The binder covered a mixed surface of strands, loops and helices on the DUF2007 domain-containing protein from Caproiciproducens galactitolivorans, where aromatic side chains lay among charged ones. All structures and binding outcomes described here were computed, and none was measured experimentally.

Target sequence: MEPWSRSEVYVGYSNSTFQDICSLFEVNKIAYDYHVENQFSGMGRMQDRMAVTRENPDFENLYTIYVAKPDLKQAKRILEQANIQ

Starting binder sequence: MEKTERYRRAALRLIDRGEVGSPPLRRLFRALFAAVGRLDGISPARAERSIEAFVRSVTRALGGSLDAVKRRARRQVNRLARVLRFHERLRRDQ

Structure prediction before any mutation:
Amino acid sequence: MEPWSRSEVYVGYSNSTFQDICSLFEVNKIAYDYHVENQFSGMGRMQDRMAVTRENPDFENLYTIYVAKPDLKQAKRILEQANIQ
Amino acid sequence: MEKTERYRRAALRLIDRGEVGSPPLRRLFRALFAAVGRLDGISPARAERSIEAFVRSVTRALGGSLDAVKRRARRQVNRLARVLRFHERLRRDQ
Repeated sequence: MEPWSRSEVYVGYSNSTFQDICSLFEVNKIAYDYHVENQFSGMGRMQDRMAVTRENPDFENLYTIYVAKPDLKQAKRILEQANIQ
Repeated sequence: MEKTERYRRAALRLIDRGEVGSPPLRRLFRALFAAVGRLDGISPARAERSIEAFVRSVTRALGGSLDAVKRRARRQVNRLARVLRFHERLRRDQ
């Protein structure tokens, strides 16, 4: 999905919220893409990254979910009805 | 949003000046992490542990030059602000 044709519907660190949104979109047949950015990747040696990850579990991954711009209103409605957002 | 942008800009100014381990920058990171934690359902106690772990990782010699430390710090400030800006947009659109 191209960056100019998409809108963000979630940006955050919660794995459970991320999975819940993806499941809702699958059930409702909303096309979506996502990106997962590990906050500690590229930090020094692997042992150091593992230690930092263990110490920072709640902020390990930054999740972003996208939908196509034409689907944004429907996607937001679904999320609001599910009390996710 | 105005608070988020004030904190982001203040943090970036300190980082650009090379003050990456300074008490003012640590306070700004604490504020940003705590705000994000509240939005993602992270308890205050867990958020505080994560803030302290992050502060340690910035001050720990994990490798890299001052430039590398600055880049990592800038990225983290902007990521936290991005989460907060996203939630501000949600509130405005409700």

Binder helices 2 and 3 met the target loops bearing Y13 and F59, while helix 4 lay along target strand residues E8 to G12. Each mutant of the binder was built on the running best and compared with it.

## Mutant 1

R46S, A53Q and S65D together were predicted to improve binding, and this mutant became the running best. On helix 3, serine replaced the salt bridge to target D58 with a hydrogen bond and packing. Q53 rested against target V52, whereas alanine had met E55. Position 65 had no steady contact before or after. Helix 3 may have fitted better, but no mutation was isolated.

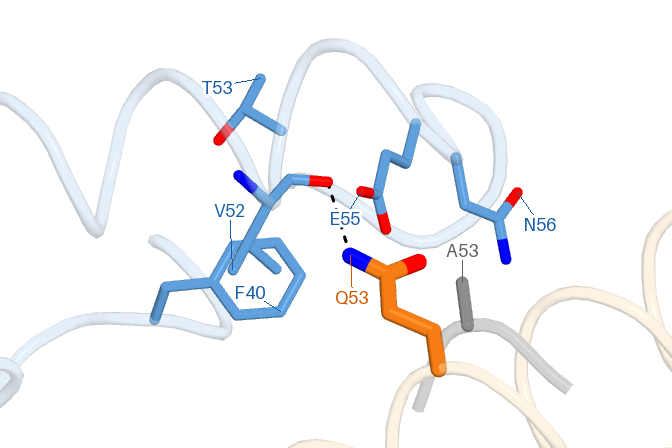
A53Q with target V52, E55 and N56, showing the old side chain in gray, the new in orange and target residues in blue. Throughout, dashed lines are the polar contacts of just the one model drawn; some don't hold up in repeat predictions, and the text doesn't count them.

## Mutant 2

R26L with R79A left predicted binding about the same, and neither was kept. Position 26 remained out of contact. Alanine on helix 4 gave up arginine's salt bridge to target E37 and hydrogen bond to Q39, suggesting that these were dispensable or offset by a new bond from binder Q76 to target Y13.

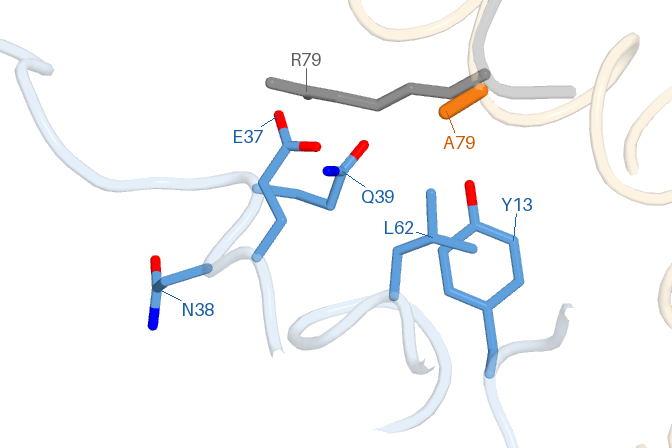
R79A with target Y13, E37, Q39 and L62.

## Mutant 3

The mutant carrying D40W and D93N was expected to be a much weaker binder. On helix 2, tryptophan traded hydrogen bonds to target Y10 and the Y13 backbone for packing on G12 and S14. N93 lost the salt bridge to target K76. Binder V83 also left target V11 and G12, possibly displaced by the bulky ring.

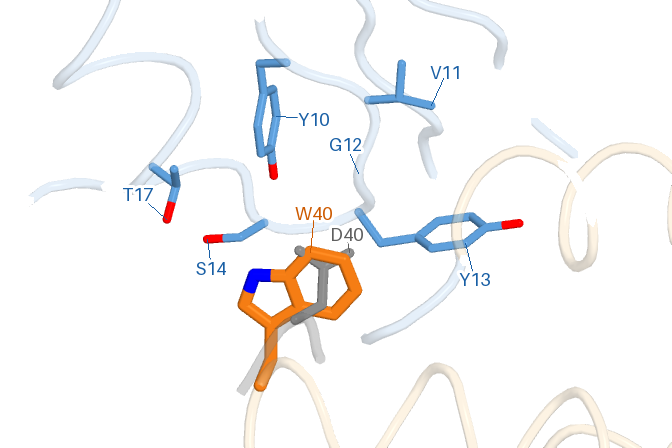
D40W with target Y10, G12, Y13 and S14.

## Mutant 4

For S50K with F86Y, the predicted effect was negative. Lysine on helix 3 exchanged a hydrogen bond to target N56 for a salt bridge to E60. Tyrosine kept the packing on target V9 to V11 and added hydrogen bonds to the V9 backbone and Q85. The new polar contacts may not have repaid the cost of shedding water.

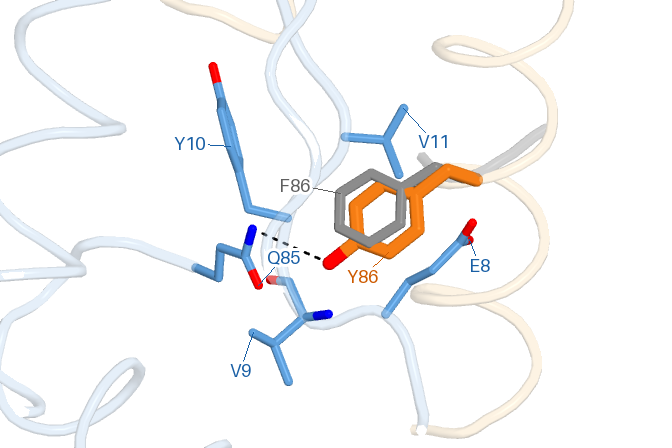
F86Y with target V9, Y10, V11 and Q85.

## Mutant 5

R9E with R79A was essentially level by the score, so the running best stood. Position 9, on helix 1, made no steady contact with either charge. A79 only grazed target Y13, Q39 and L62, again implying that arginine brought little net benefit.

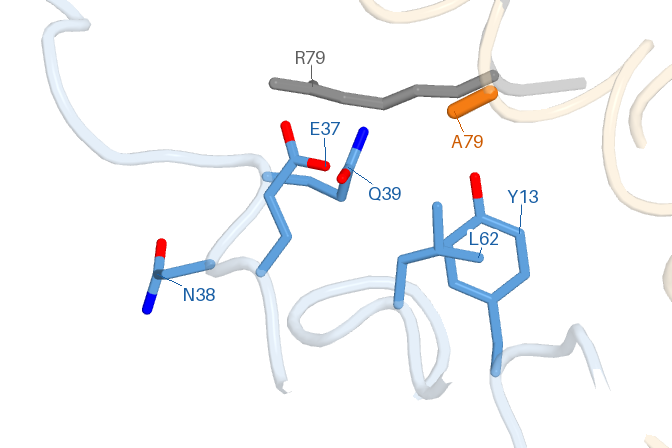
R79A with target Y13, E37, Q39 and L62.

## Mutant 6

Q53M and F86W were predicted to impair binding. Methionine lost glutamine's packing on target V52. Tryptophan retained contact with target V9 to V11 and reached Q85, but its larger ring may have suited the strand less well.

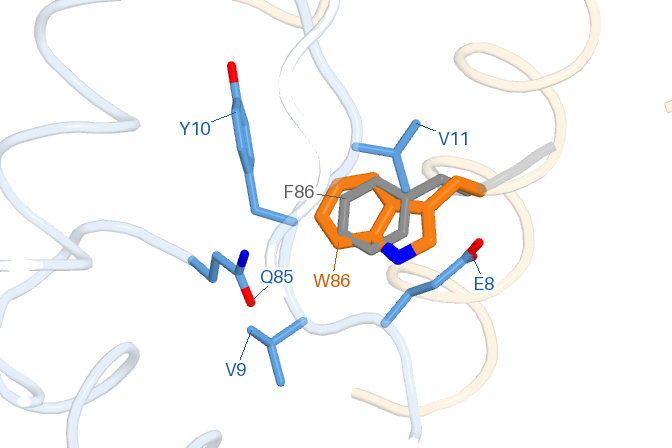
F86W with target V9, Y10, V11 and Q85.

## Mutant 7

Pairing L80F with F86W was predicted to diminish binding sharply. F80, on helix 4, added target F59 to leucine's contact with Y13, and W86 again reached target Q85. The added contacts did not explain the loss, although two enlarged side chains could have crowded this helix face.

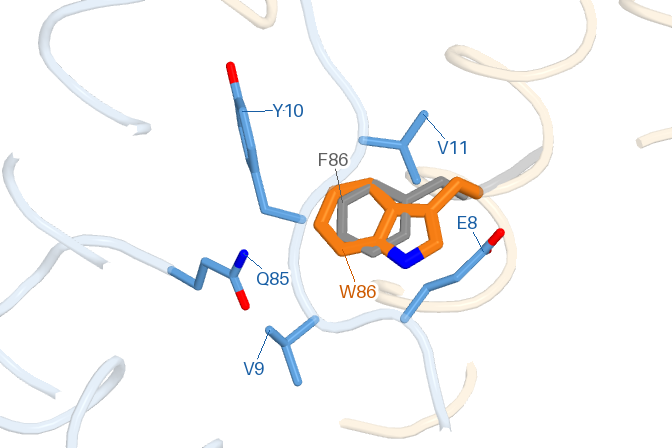
F86W with target V9, Y10, V11 and Q85.

## Mutant 8

With D40N and R79A, the design was expected to be a stronger binder, and both were carried into the running best. Asparagine kept the hydrogen bond to the target Y13 backbone but lost contact with Y10 and G12. A79 again gave up target E37. Since R79A had twice appeared neutral, D40N was the likelier contributor, though never tested alone. A neutral amide may be easier to bury than a carboxylate.

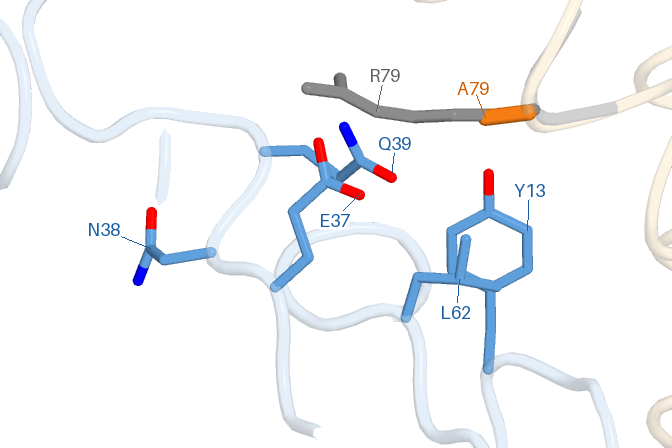
R79A with target Y13, E37, Q39 and L62.

## Mutant 9

V36L with R82H was far inferior by the score. Leucine on helix 2 still touched target Y13. The shorter, mostly neutral histidine on helix 4 reduced the salt bridge with target E8 to a hydrogen bond and lost the bond to T64. Binder N40 and I42 also lost contacts, suggesting a wider shift.

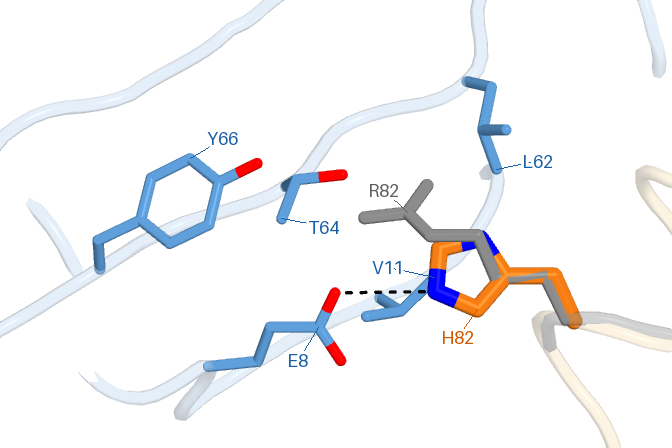
R82H with target E8, V11 and T64.

## Mutant 10

S50N and A81F produced no appreciable predicted change and were not retained. Like serine, N50 hydrogen-bonded to target N56, now through a backbone interaction, and packed on F59, so it seemed a comparable substitute. Position 81 stayed clear of the target.

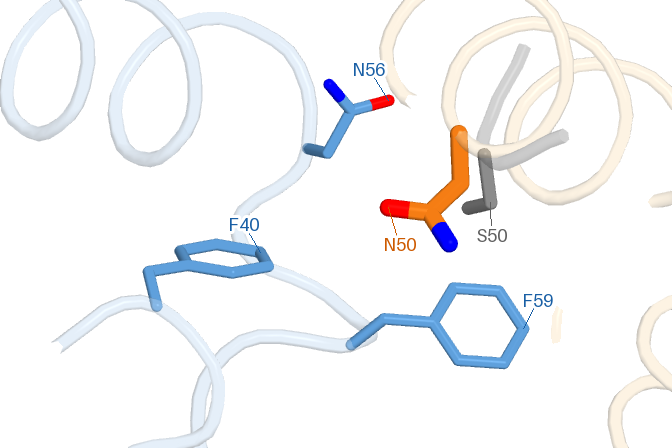
S50N with target F40, N56 and F59.

## Mutant 11

The predicted effect of R72W with V83M was negative. On helix 4, W72 settled against target M43, which arginine had only brushed, and M83 kept valine's contacts with target V11 to Y13. Binder S46, S50 and Q53 lost interactions, so the extra bulk may have unsettled helix 3.

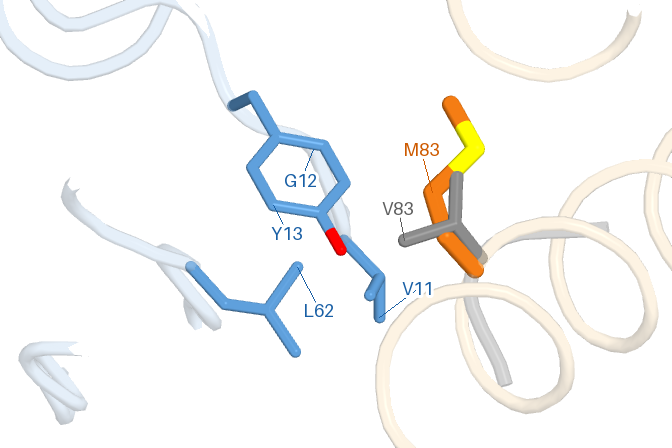
V83M with target V11, G12 and Y13.

## Mutant 12

Combining S50N and S57E made little difference to predicted binding, and the running best was unchanged. N50 again engaged target N56 and F59. On helix 3, glutamate swapped serine's glancing contact with target V52 for packing on M43, without evident benefit.

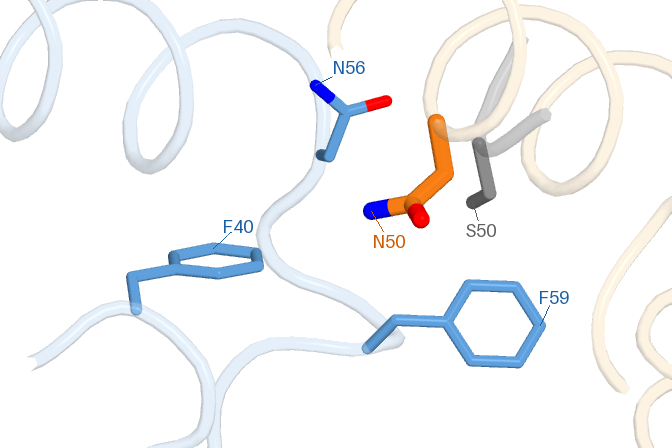
S50N with target F40, N56 and F59.

## Mutant 13

L80M and V83K were predicted to impair binding severely. Methionine largely withdrew from target Y13. Lysine hydrogen-bonded to the target V11 backbone instead of packing on that residue, while binder N40 lost its bond to target Y13. A long, charged side chain was probably ill suited to valine's snug site.

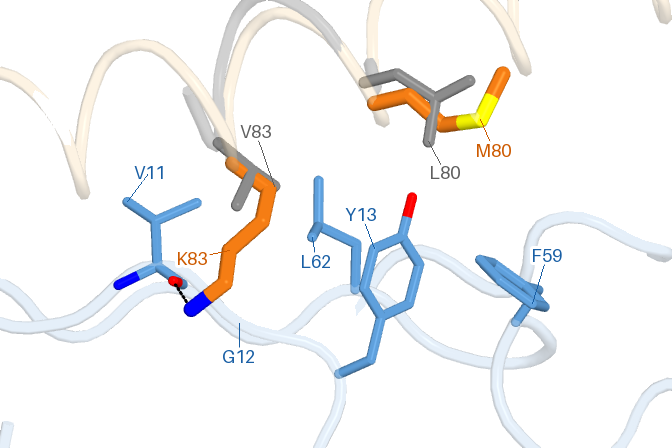
V83K and L80M with target V11, G12, Y13 and F59.

## Mutant 14

The combination of A79L, L80M and V83K was expected to be a far weaker binder. Its placement on the target was too uncertain for contacts to be assigned. Leucine therefore showed no sign of rescuing the other two mutations.

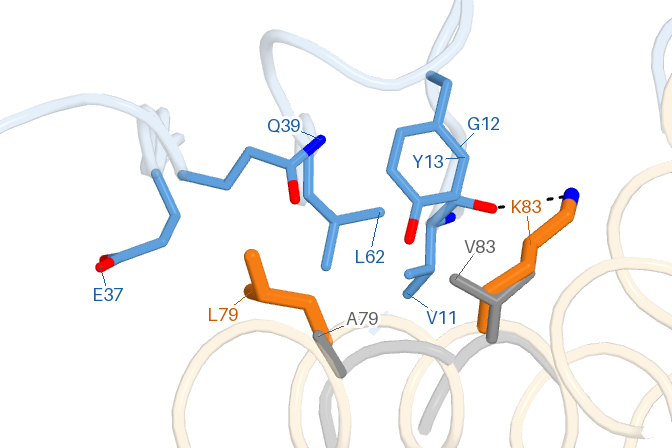
V83K and A79L with target V11, Y13, Q39 and L62.

## Mutant 15

V36P with I42M was inferior by the score. Proline lost contact with target Y13 and may have distorted helix 2. In the following loop, methionine gave up isoleucine's packing on target F59 and scarcely reached D58. Binder N40 and S50 also lost their hydrogen bonds.

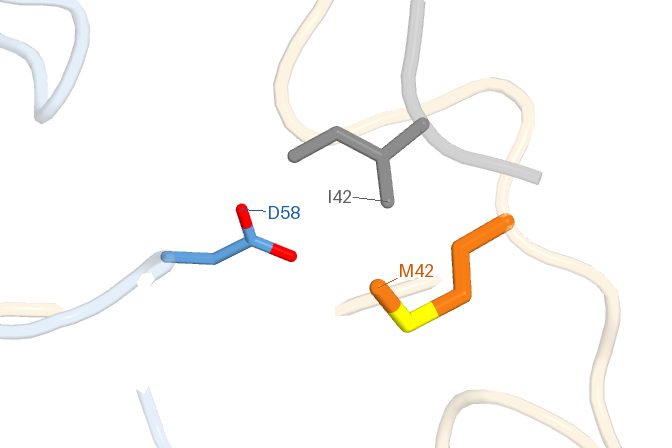
I42M with target D58, the old binder laid onto the new pose.

## Mutant 16

Together, F33W, L80F and D93Y were predicted to diminish binding. W33, on helix 2, and F80 each touched both target Y13 and F59, where their predecessors had each touched one. Y93 forfeited the salt bridge to target K76. Crowding, the lost charge pair or both could have been responsible.

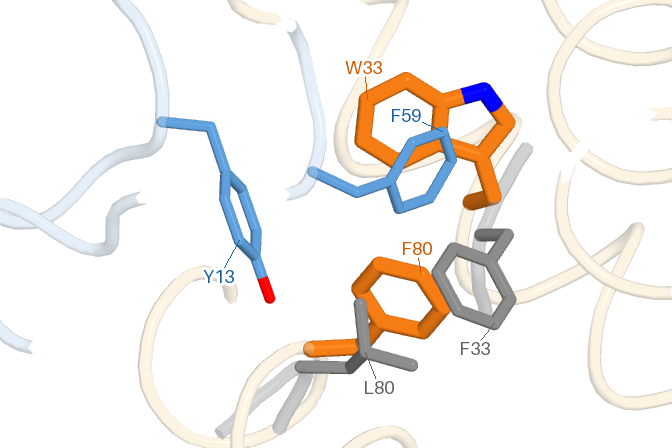
L80F and F33W with target Y13 and F59.

## Final design

Mutant 8 was the best overall, carrying D40N, R46S, A53Q, S65D and R79A. It was predicted to bind better than the start, with a confidently modelled interface.

Final binder sequence: MEKTERYRRAALRLIDRGEVGSPPLRRLFRALFAAVGRLNGISPASAERSIEQFVRSVTRALGGDLDAVKRRARRQVNALARVLRFHERLRRDQ

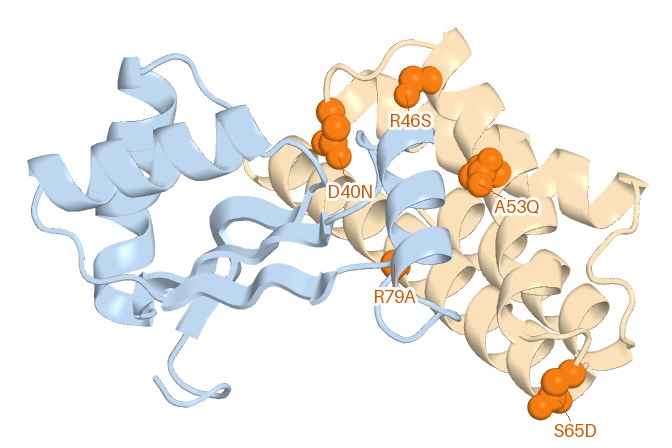
The final complex, with the target pale blue, the binder pale orange and side chains differing from the start as orange spheres.

Because mutations came in groups, preferences at single positions remained inferences. The predictions favored closely fitting hydrophobic side chains: binder F33 and I42 on target F59, V36 and L80 on target Y13, and V83 and F86 along target V9 to Y13.

Around this core, they favored a neutral amide at binder position 40 for the target Y13 backbone, and small polar residues at 46 and 50 for target D58 and N56. The best design also kept charge pairs from binder R82 and R89 to target E8, R56 to target E55, and D93 to target K76. Arginine at binder position 79 appeared unnecessary.

The changes to avoid, on these predictions, were larger rings at binder positions 33, 40, 80 and 86, long or charged side chains at 83, proline at 36, and loss of the charge at 82 or 93. Additional contacts alone did not reliably improve predicted binding.